The target was a CBS domain-containing protein from Rhodobacterales, possibly just one domain of it: MTIKSILARKSALVPVIEPTAPVEAALVHLEQDEISALIVSSDAERIEGILTAADIARGLHKYGADIVGLPVNRLMTRDVKTCEVSASIADVHKLMSEHRIRHVPVTRNGALSGLINILDVIQGRLDDSETDAKSLRDYVAGRA

The starting binder was a nanobody: EVQLVESGGGLVQAGGSLRLSCVASGIGASLKAAAWYRQPPGNERDWVATIIGDETFYADSVKGRFTVSRDNAKNTLYLQMNSLEPEDTATYYCWDVRRNIWGQGTLVTVSS

This is the structural model for those sequences.
């Protein structure tokens, strides 16, 4: 299964936030259980950073209450690992494991195209395993 | 207006446990992004724990001993504190992160 296939099964909406937006605006999104990361971009094509609840929690340690008004670019992760839409799910899983990350922005010809999380990857690998098992069962059952 | 009221503080012996509560009240009250801070006597206020949505985060000094949780139906944030040490002595504050609203604090004293 490829990343392109996983993205086709997800909402087309990519969670993007301006680098100068306040942390309060990021929290409106991150309070929702299904949004676990925001892609920081001023033009929705170039990936300037990624912002997670963990980034904000670390910022609470450093900035305390002052964090709410800070721009998201003060807290975002700048060293963002990405993958192209043509990448295999196994390669992305390895990338996530090696760098201990749970979110990988997806690019198409270098421009932002989507966001994949570790749950998407795990589900995709489980679906591949189920498909292989079904195919083998069908092949065996077809033998007489 | 949103108000936060902490409770559950008190005197406890080292190794003991306490559960703090923070009840949010008022129109629009929510603890979806909320934190616990503590202020030891004569010291600055320190971050303890945070909950954002269903994700939780802890300061290294309390990780493994403290647990933050939220009951959305009661609009209540909890801090379960286990294996308490004298260094945990502080006034504990609940904070609504997005609205920047603090409670009045509840005192926890851990005796040796």
């Amino acid at each position: 299964m490829t990343i392109k296939s996983i993205l086709a099964r997800k909402s087309a909406l990519v969670p993007v936030i301006e680098p100068t937006a306040p942390v309060e605006a990021a929290l409106v999104h991150l309070e929702q259980d299904e949004i676990s990361a925001l892609i920081v971009s001023s033009d929705a094509e170039r990936i300037e950073g990624i912002l997670t609840a963990a980034d904000i929690a670390r910022g609470l340690h450093k900035y305390g209450a002052d964090i709410v008004g800070l721009p998201v670019n003060r807290l975002m992760t700048r060293d963002v690992k990405t993958c192209e839409v043509s990448a295999s799910i196994a390669d992305v899983h390895k990338l996530m494991s090696e760098h201990r990350i749970r979110h990988v922005p997806v690019t198409r010809n270098g421009a932002l195209s989507g966001l994949i999380n570790i749950l998407d990857v795990i589900q995709g690998r489980l679906d591949d395993s189920e498909t292989d098992a079904k195919s083998l069962r069908d092949y065996v059952a077809g033998r007489a | 207006e949103v108000q936060l009221v902490e409770s559950g503080g008190g005197l406890v012996q080292a190794g003991g446990s306490l559960r703090l509560s923070c009840v949010a009240s008022g129109i629009g009250a929510s603890l979806k992004a909320a934190a616990w801070y503590r202020q030891p006597p004569g010291n600055e206020r320190d971050w303890v724990a945070t909950i954002i949505g269903d994700e939780t985060f802890y300061a290294d000094s309390v990780k493994g001993r403290f647990t933050v949780s939220r009951d959305n139906a009661k609009n209540t944030l909890y801090l379960q504190m286990n294996s308490l040490e004298p260094e945990d002595t502080a006034t504990y504050y609940c904070w609504d992160v997005r609205r920047n609203i603090w409670g009045q604090g509840t005192l926890v004293t851990v005796s040796s």

Numbering runs sequentially along each chain, without an antibody scheme. The site comprised target Glu24, Leu27, Val28, Leu30, Glu31, Ala53, Ala54, Ile56, Ala57, Leu60 and His61 in helices, and Asp33, Ser36, Gly64, Ala65, Asp66 and Val68 in loops. However plausible, the structures and binding effects here were all computed, not measured. Each variant was built on the best so far, called the working design.

## Asn100 to glutamine

The first variant had glutamine in place of Asn100, a CDR3 residue with no steady target contact. It was predicted to underperform the starting design by far. No reliable binding arrangement emerged, and the contacts did not explain why.

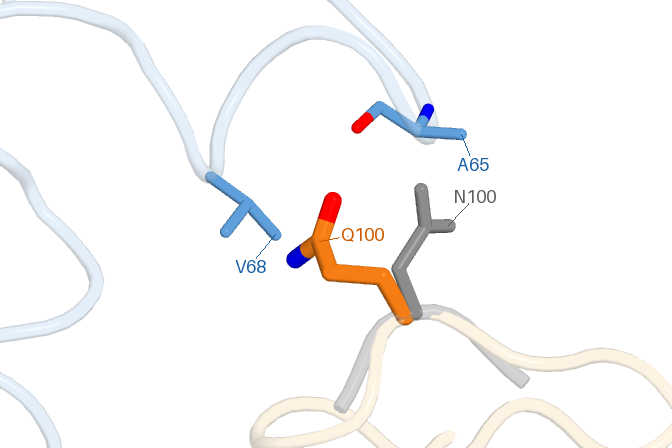
Glutamine in place of Asn100, overlaid on the earlier pose near target Ala65 and Val68, with the old side chain gray, the new orange and target residues blue. Only one of the repeated predictions is pictured each time, with dashes for its possible hydrogen bonds; the text follows the consensus of the predictions, so the two can differ.

## Glu55 to threonine

Threonine went in place of CDR2's Glu55, which grazed target Ser36 and Ala53. What this produced was weaker predicted binding. Threonine, perhaps too short, made no steady contact, and binder Trp47 lost target Leu60.

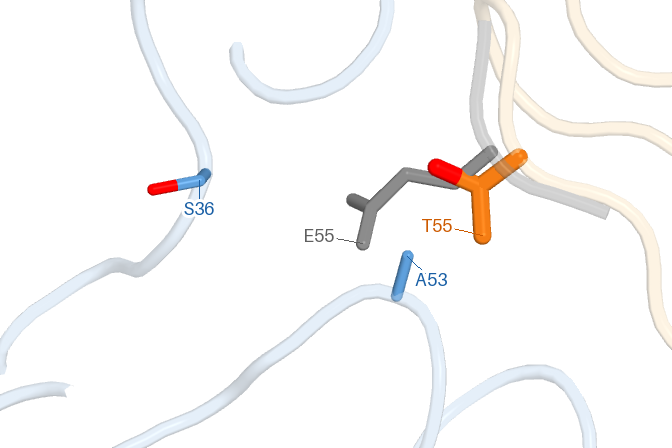
Threonine in place of Glu55, near target Ser36 and Ala53.

## Val97 to tyrosine

Tyrosine went in place of CDR3's Val97, which rested against target Leu27. Relative to the working design, it made the predicted interaction much weaker. The complex could not be modelled confidently, possibly because the ring was too bulky.

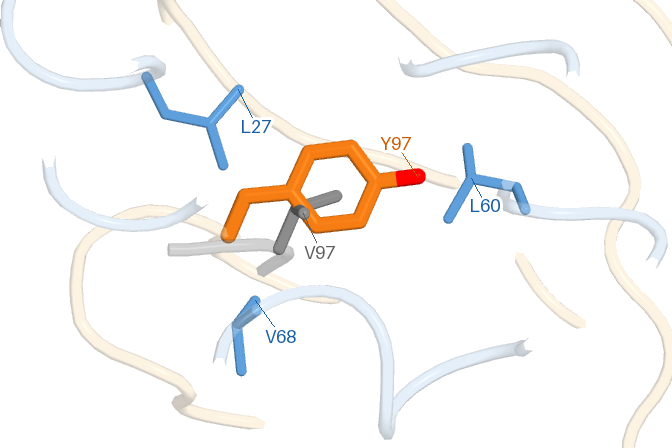
Tyrosine in place of Val97, near target Leu27, Leu60 and Val68.

## Ile52 to valine

Valine went in place of CDR2's Ile52, which nestled among target Leu27, Leu30, Ala53 and Ile56. The variant was predicted to underperform the working design. Valine kept only Ala53, suggesting that it underfilled this hydrophobic patch. Contacts shifted elsewhere too, and a new salt bridge from binder Glu55 to target Arg102 apparently did not compensate.

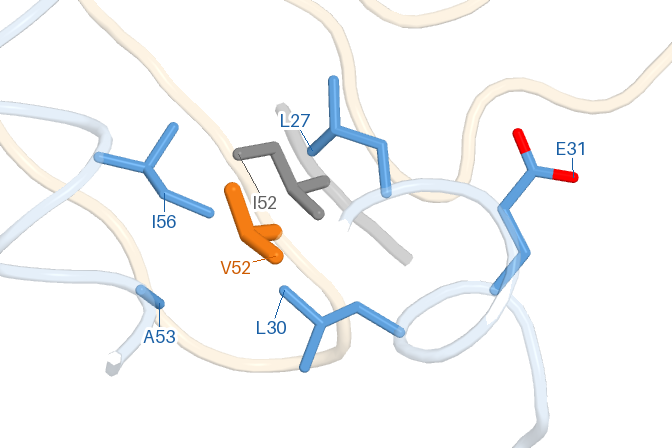
Valine in place of Ile52, near target Leu27, Leu30, Ala53 and Ile56.

## Asp54 to histidine

Histidine went in place of CDR2's Asp54, which lay close to the like-charged target Asp33. The result was tighter predicted binding, and this became the working design. Histidine touched and hydrogen-bonded to Asp33, probably turning repulsion into attraction, although binder Tyr37 and Trp47 lost contact with target Gly64 and Leu60, respectively.

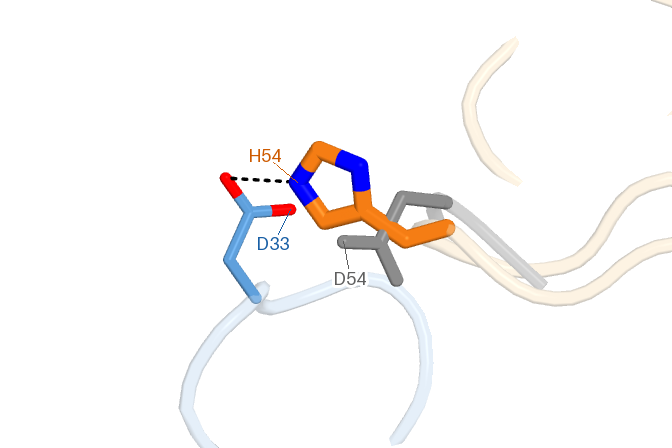
Histidine in place of Asp54, near target Asp33.

## Ala33 to serine

Serine went in place of the binder's Ala33, which touched target Glu31 from CDR1. This made the predicted interaction much weaker than the working design's. The nanobody adopted a different pose, with serine hydrogen-bonded to target Asp66, so the loss may have reflected the rearrangement more than the hydroxyl itself.

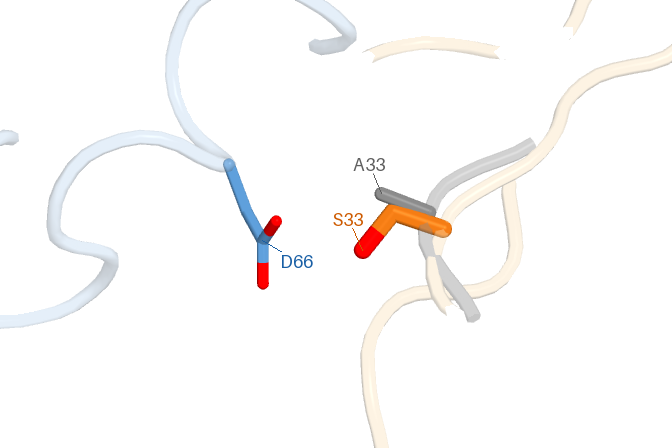
Serine in place of Ala33, near target Asp66, with the old binder overlaid on the new pose.

## Arg98 to tyrosine

Tyrosine went in place of CDR3's Arg98, which lay against target Glu24, Leu27, Val28 and Glu31, forming a salt bridge with the last. In prediction, the variant fell far behind the working design. It had no trustworthy pose. Tyrosine probably could not replace arginine's flexible stem and positive tip on this partly acidic helix.

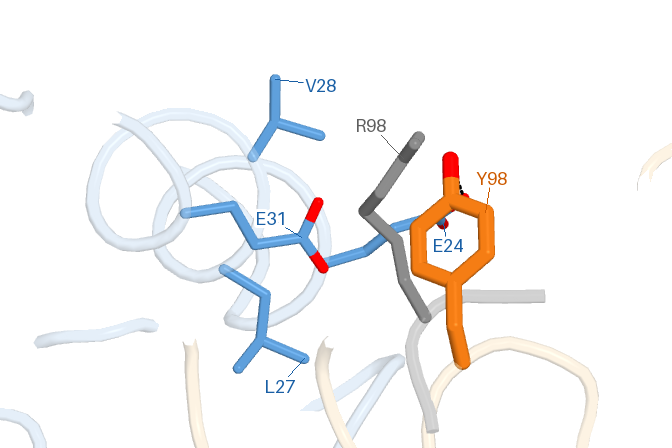
Tyrosine in place of Arg98, near target Glu24, Leu27, Val28 and Glu31.

## Val97 to isoleucine

Isoleucine went in place of Val97, the neighbor of target Leu27. This produced tighter predicted binding, and the mutation joined His54 in the working design. Isoleucine touched the same leucine, so no new partner explained the gain. One extra carbon may have improved the fit where tyrosine was too large.

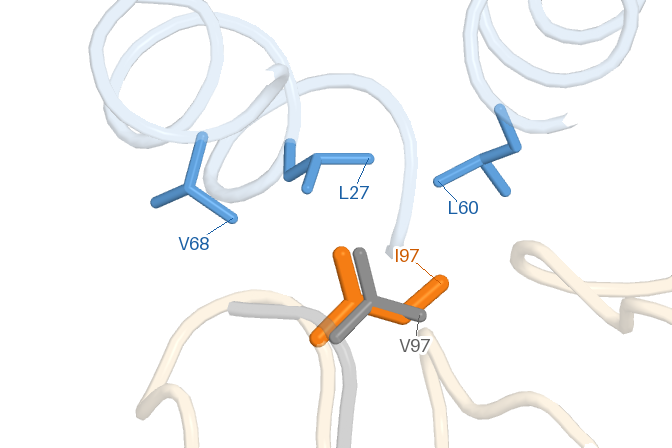
Isoleucine in place of Val97, near target Leu27, Leu60 and Val68.

## Ile52 to asparagine

Asparagine went in place of Ile52, still seated among target Leu27, Leu30, Ala53 and Ile56. Relative to the working design, the predicted interaction became far weaker. No convincing pose remained, probably because burying an amide among nonpolar side chains costs it hydrogen bonds to water.

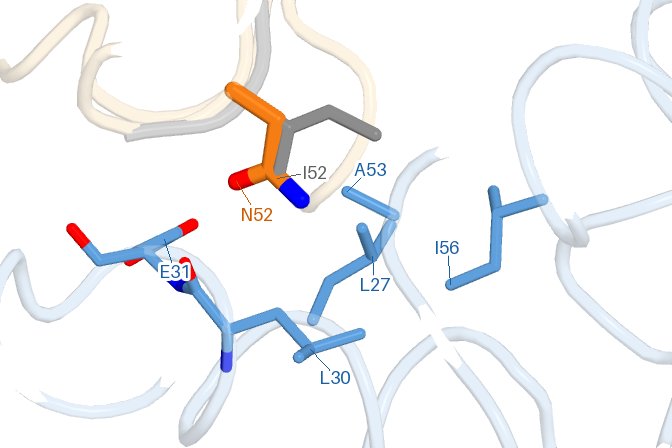
Asparagine in place of Ile52, overlaid on the earlier pose near target Leu27, Leu30, Ala53 and Ile56.

## Ile52 to glutamine

Next came glutamine in place of Ile52, against the same four target residues. It was predicted to underperform the working design by a wide margin. Placement was again uncertain, suggesting that extra length could not offset polarity.

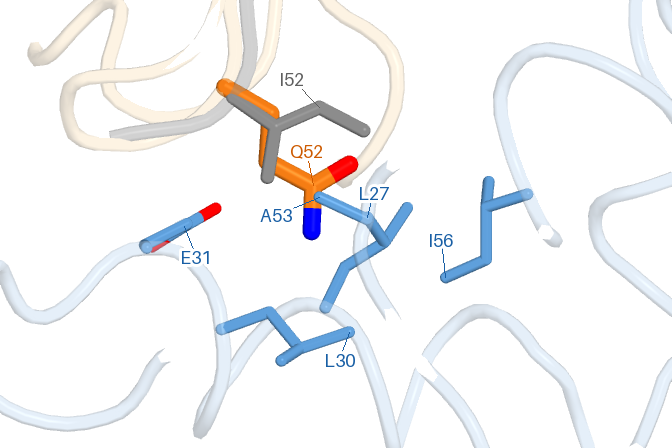
Glutamine in place of Ile52, overlaid on the earlier pose near target Leu27, Leu30, Ala53 and Ile56.

## His54 to aspartate

Aspartate went in place of His54, which by then only brushed target Asp33. The reversal produced much weaker predicted binding. No dependable pose was found. Renewed repulsion was a likely contributor, though the starting design had accommodated this aspartate.

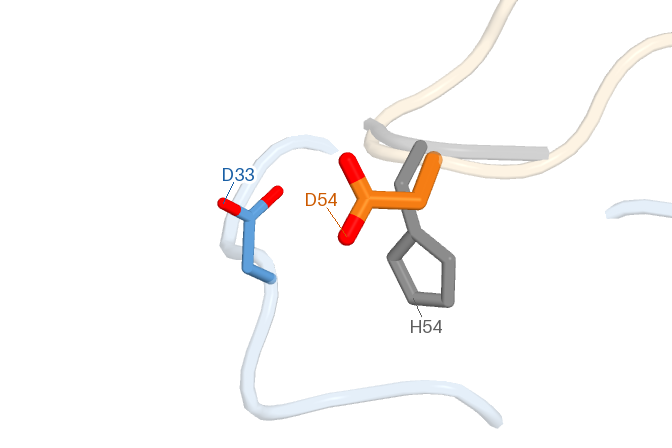
Aspartate in place of His54, overlaid on the earlier pose near target Asp33.

## Ile52 to valine, revisited

Valine in place of Ile52 was tried alongside His54 and Ile97, with the isoleucine's four contacts unchanged. It made the predicted interaction weaker than the working design's. Valine reached target Leu27, Leu30 and Ala53 but again missed Ile56, consistent with being too small.

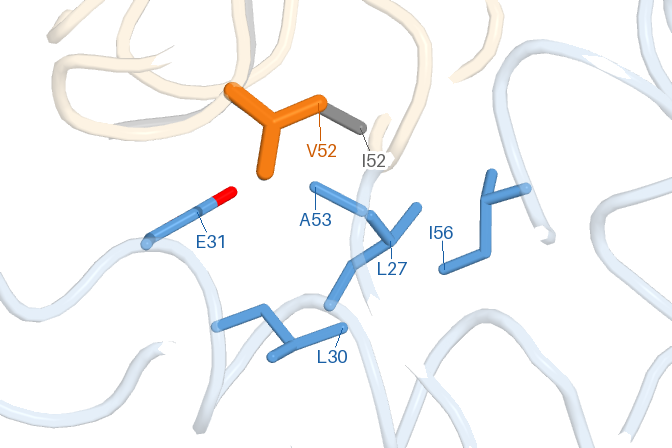
Valine in place of Ile52, near target Leu27, Leu30, Ala53 and Ile56.

## Phe57 to alanine

Alanine went in place of CDR2's Phe57, which covered target Ala53, Ala54 and Ala57. The variant was expected to bind less well than the working design. The methyl group scarcely reached target Ala57, probably leaving this patch exposed, though binder Glu55 gained contact with Ala53.

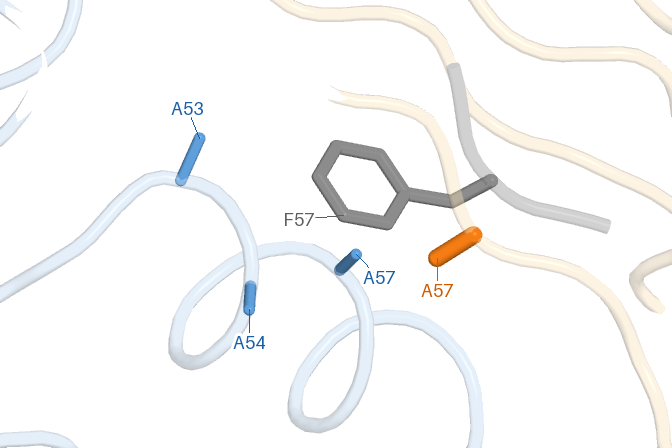
Alanine in place of Phe57, near target Ala53, Ala54 and Ala57.

## Trp95 to phenylalanine

Phenylalanine went in place of CDR3's Trp95, which contacted target Leu60, Ala65 and Val68. What followed was tighter predicted binding, and the mutation was carried forward. Phenylalanine kept only Ala65, but binder Tyr37, Thr50 and Glu55 gained contacts with target Ala65, Ala57 and Ala53, respectively. The smaller ring may have let the surfaces settle closer together.

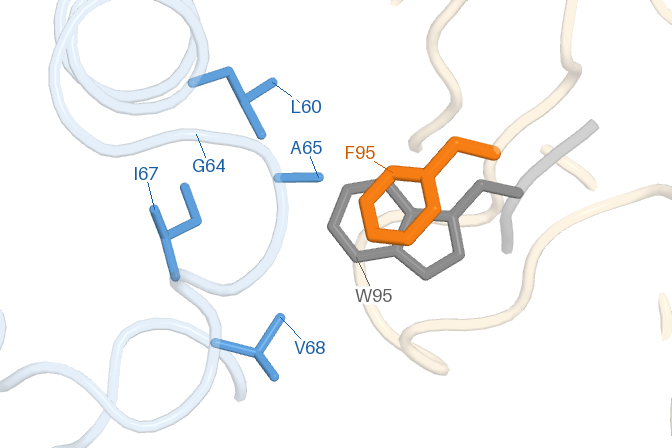
Phenylalanine in place of Trp95, near target Leu60, Ala65 and Val68.

## Phe57 to isoleucine

Isoleucine went in place of Phe57, over target Ala53, Ala54 and Ala57. The predicted interaction was neither appreciably stronger nor weaker, so the working design kept phenylalanine. Isoleucine covered all three alanines, suggesting that hydrophobic bulk mattered more than aromaticity. Binder Trp47 gained target Ala57, while binder Asn100 lost a contact it had acquired with target Val68.

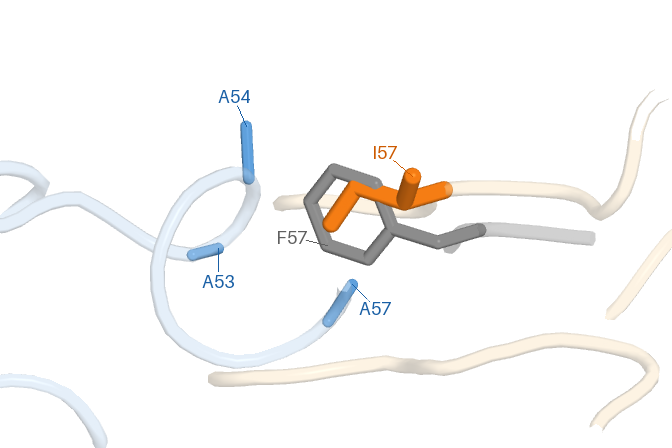
Isoleucine in place of Phe57, near target Ala53, Ala54 and Ala57.

## Ala33 to serine, revisited

Serine in place of Ala33, beside target Glu31, was tried with Ile97 and Phe95 present. It roughly matched the working design in prediction and was not kept. Serine touched target Leu27 and Glu31 and hydrogen-bonded to the latter, perhaps just repaying the cost of shedding water. Its effect apparently depended on the surrounding design.

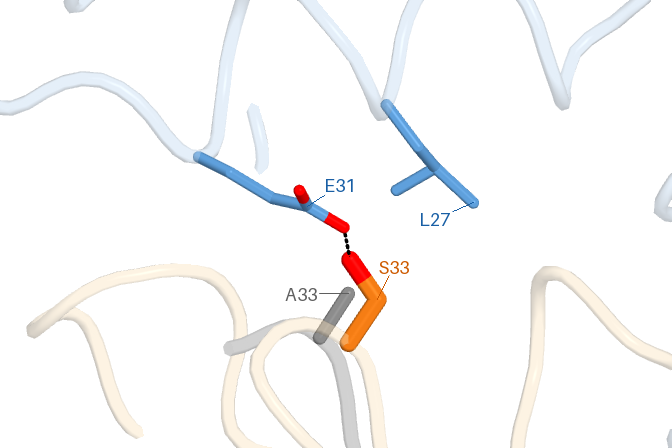
Serine in place of Ala33, near target Leu27 and Glu31.

## The resulting design

The best design overall carried His54, Phe95 and Ile97: EVQLVESGGGLVQAGGSLRLSCVASGIGASLKAAAWYRQPPGNERDWVATIIGHETFYADSVKGRFTVSRDNAKNTLYLQMNSLEPEDTATYYCFDIRRNIWGQGTLVTVSS

It was predicted to bind far better than the start, with a confidently modelled interface.

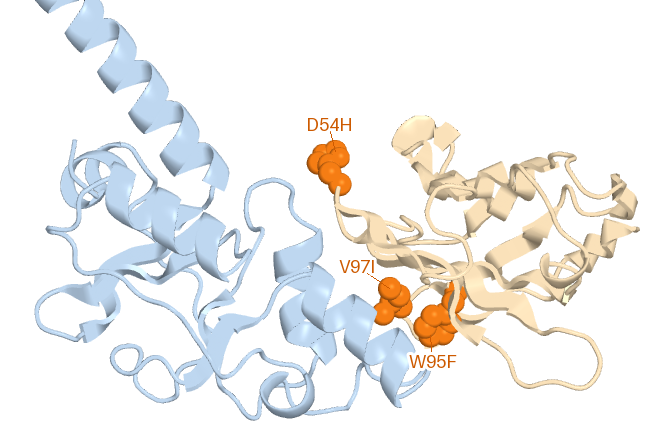
The final complex, with the target pale blue, the binder pale orange and side chains differing from the start as orange spheres.

## What the target wants

The predictions favored well-fitted hydrophobic side chains on the binder: isoleucine at 52 against target Leu27, Leu30, Ala53 and Ile56; isoleucine at 97 against Leu27 and Leu60; phenylalanine or isoleucine at 57 over the three alanines; and phenylalanine rather than tryptophan at 95, beside Ala65.

Around these, they favored partners for the target's acids: binder Arg98 for Glu31 and His54 for Asp33. Binder Asn100, which ultimately hydrogen-bonded to target Asp66, and Glu55 were also worth keeping despite their initially sparse contacts.

They disfavored amides or valine at 52, negative charge at 54, threonine at 55, alanine at 57, tyrosine at 97 or 98, and glutamine at 100. Serine at 33 offered no predicted advantage over alanine.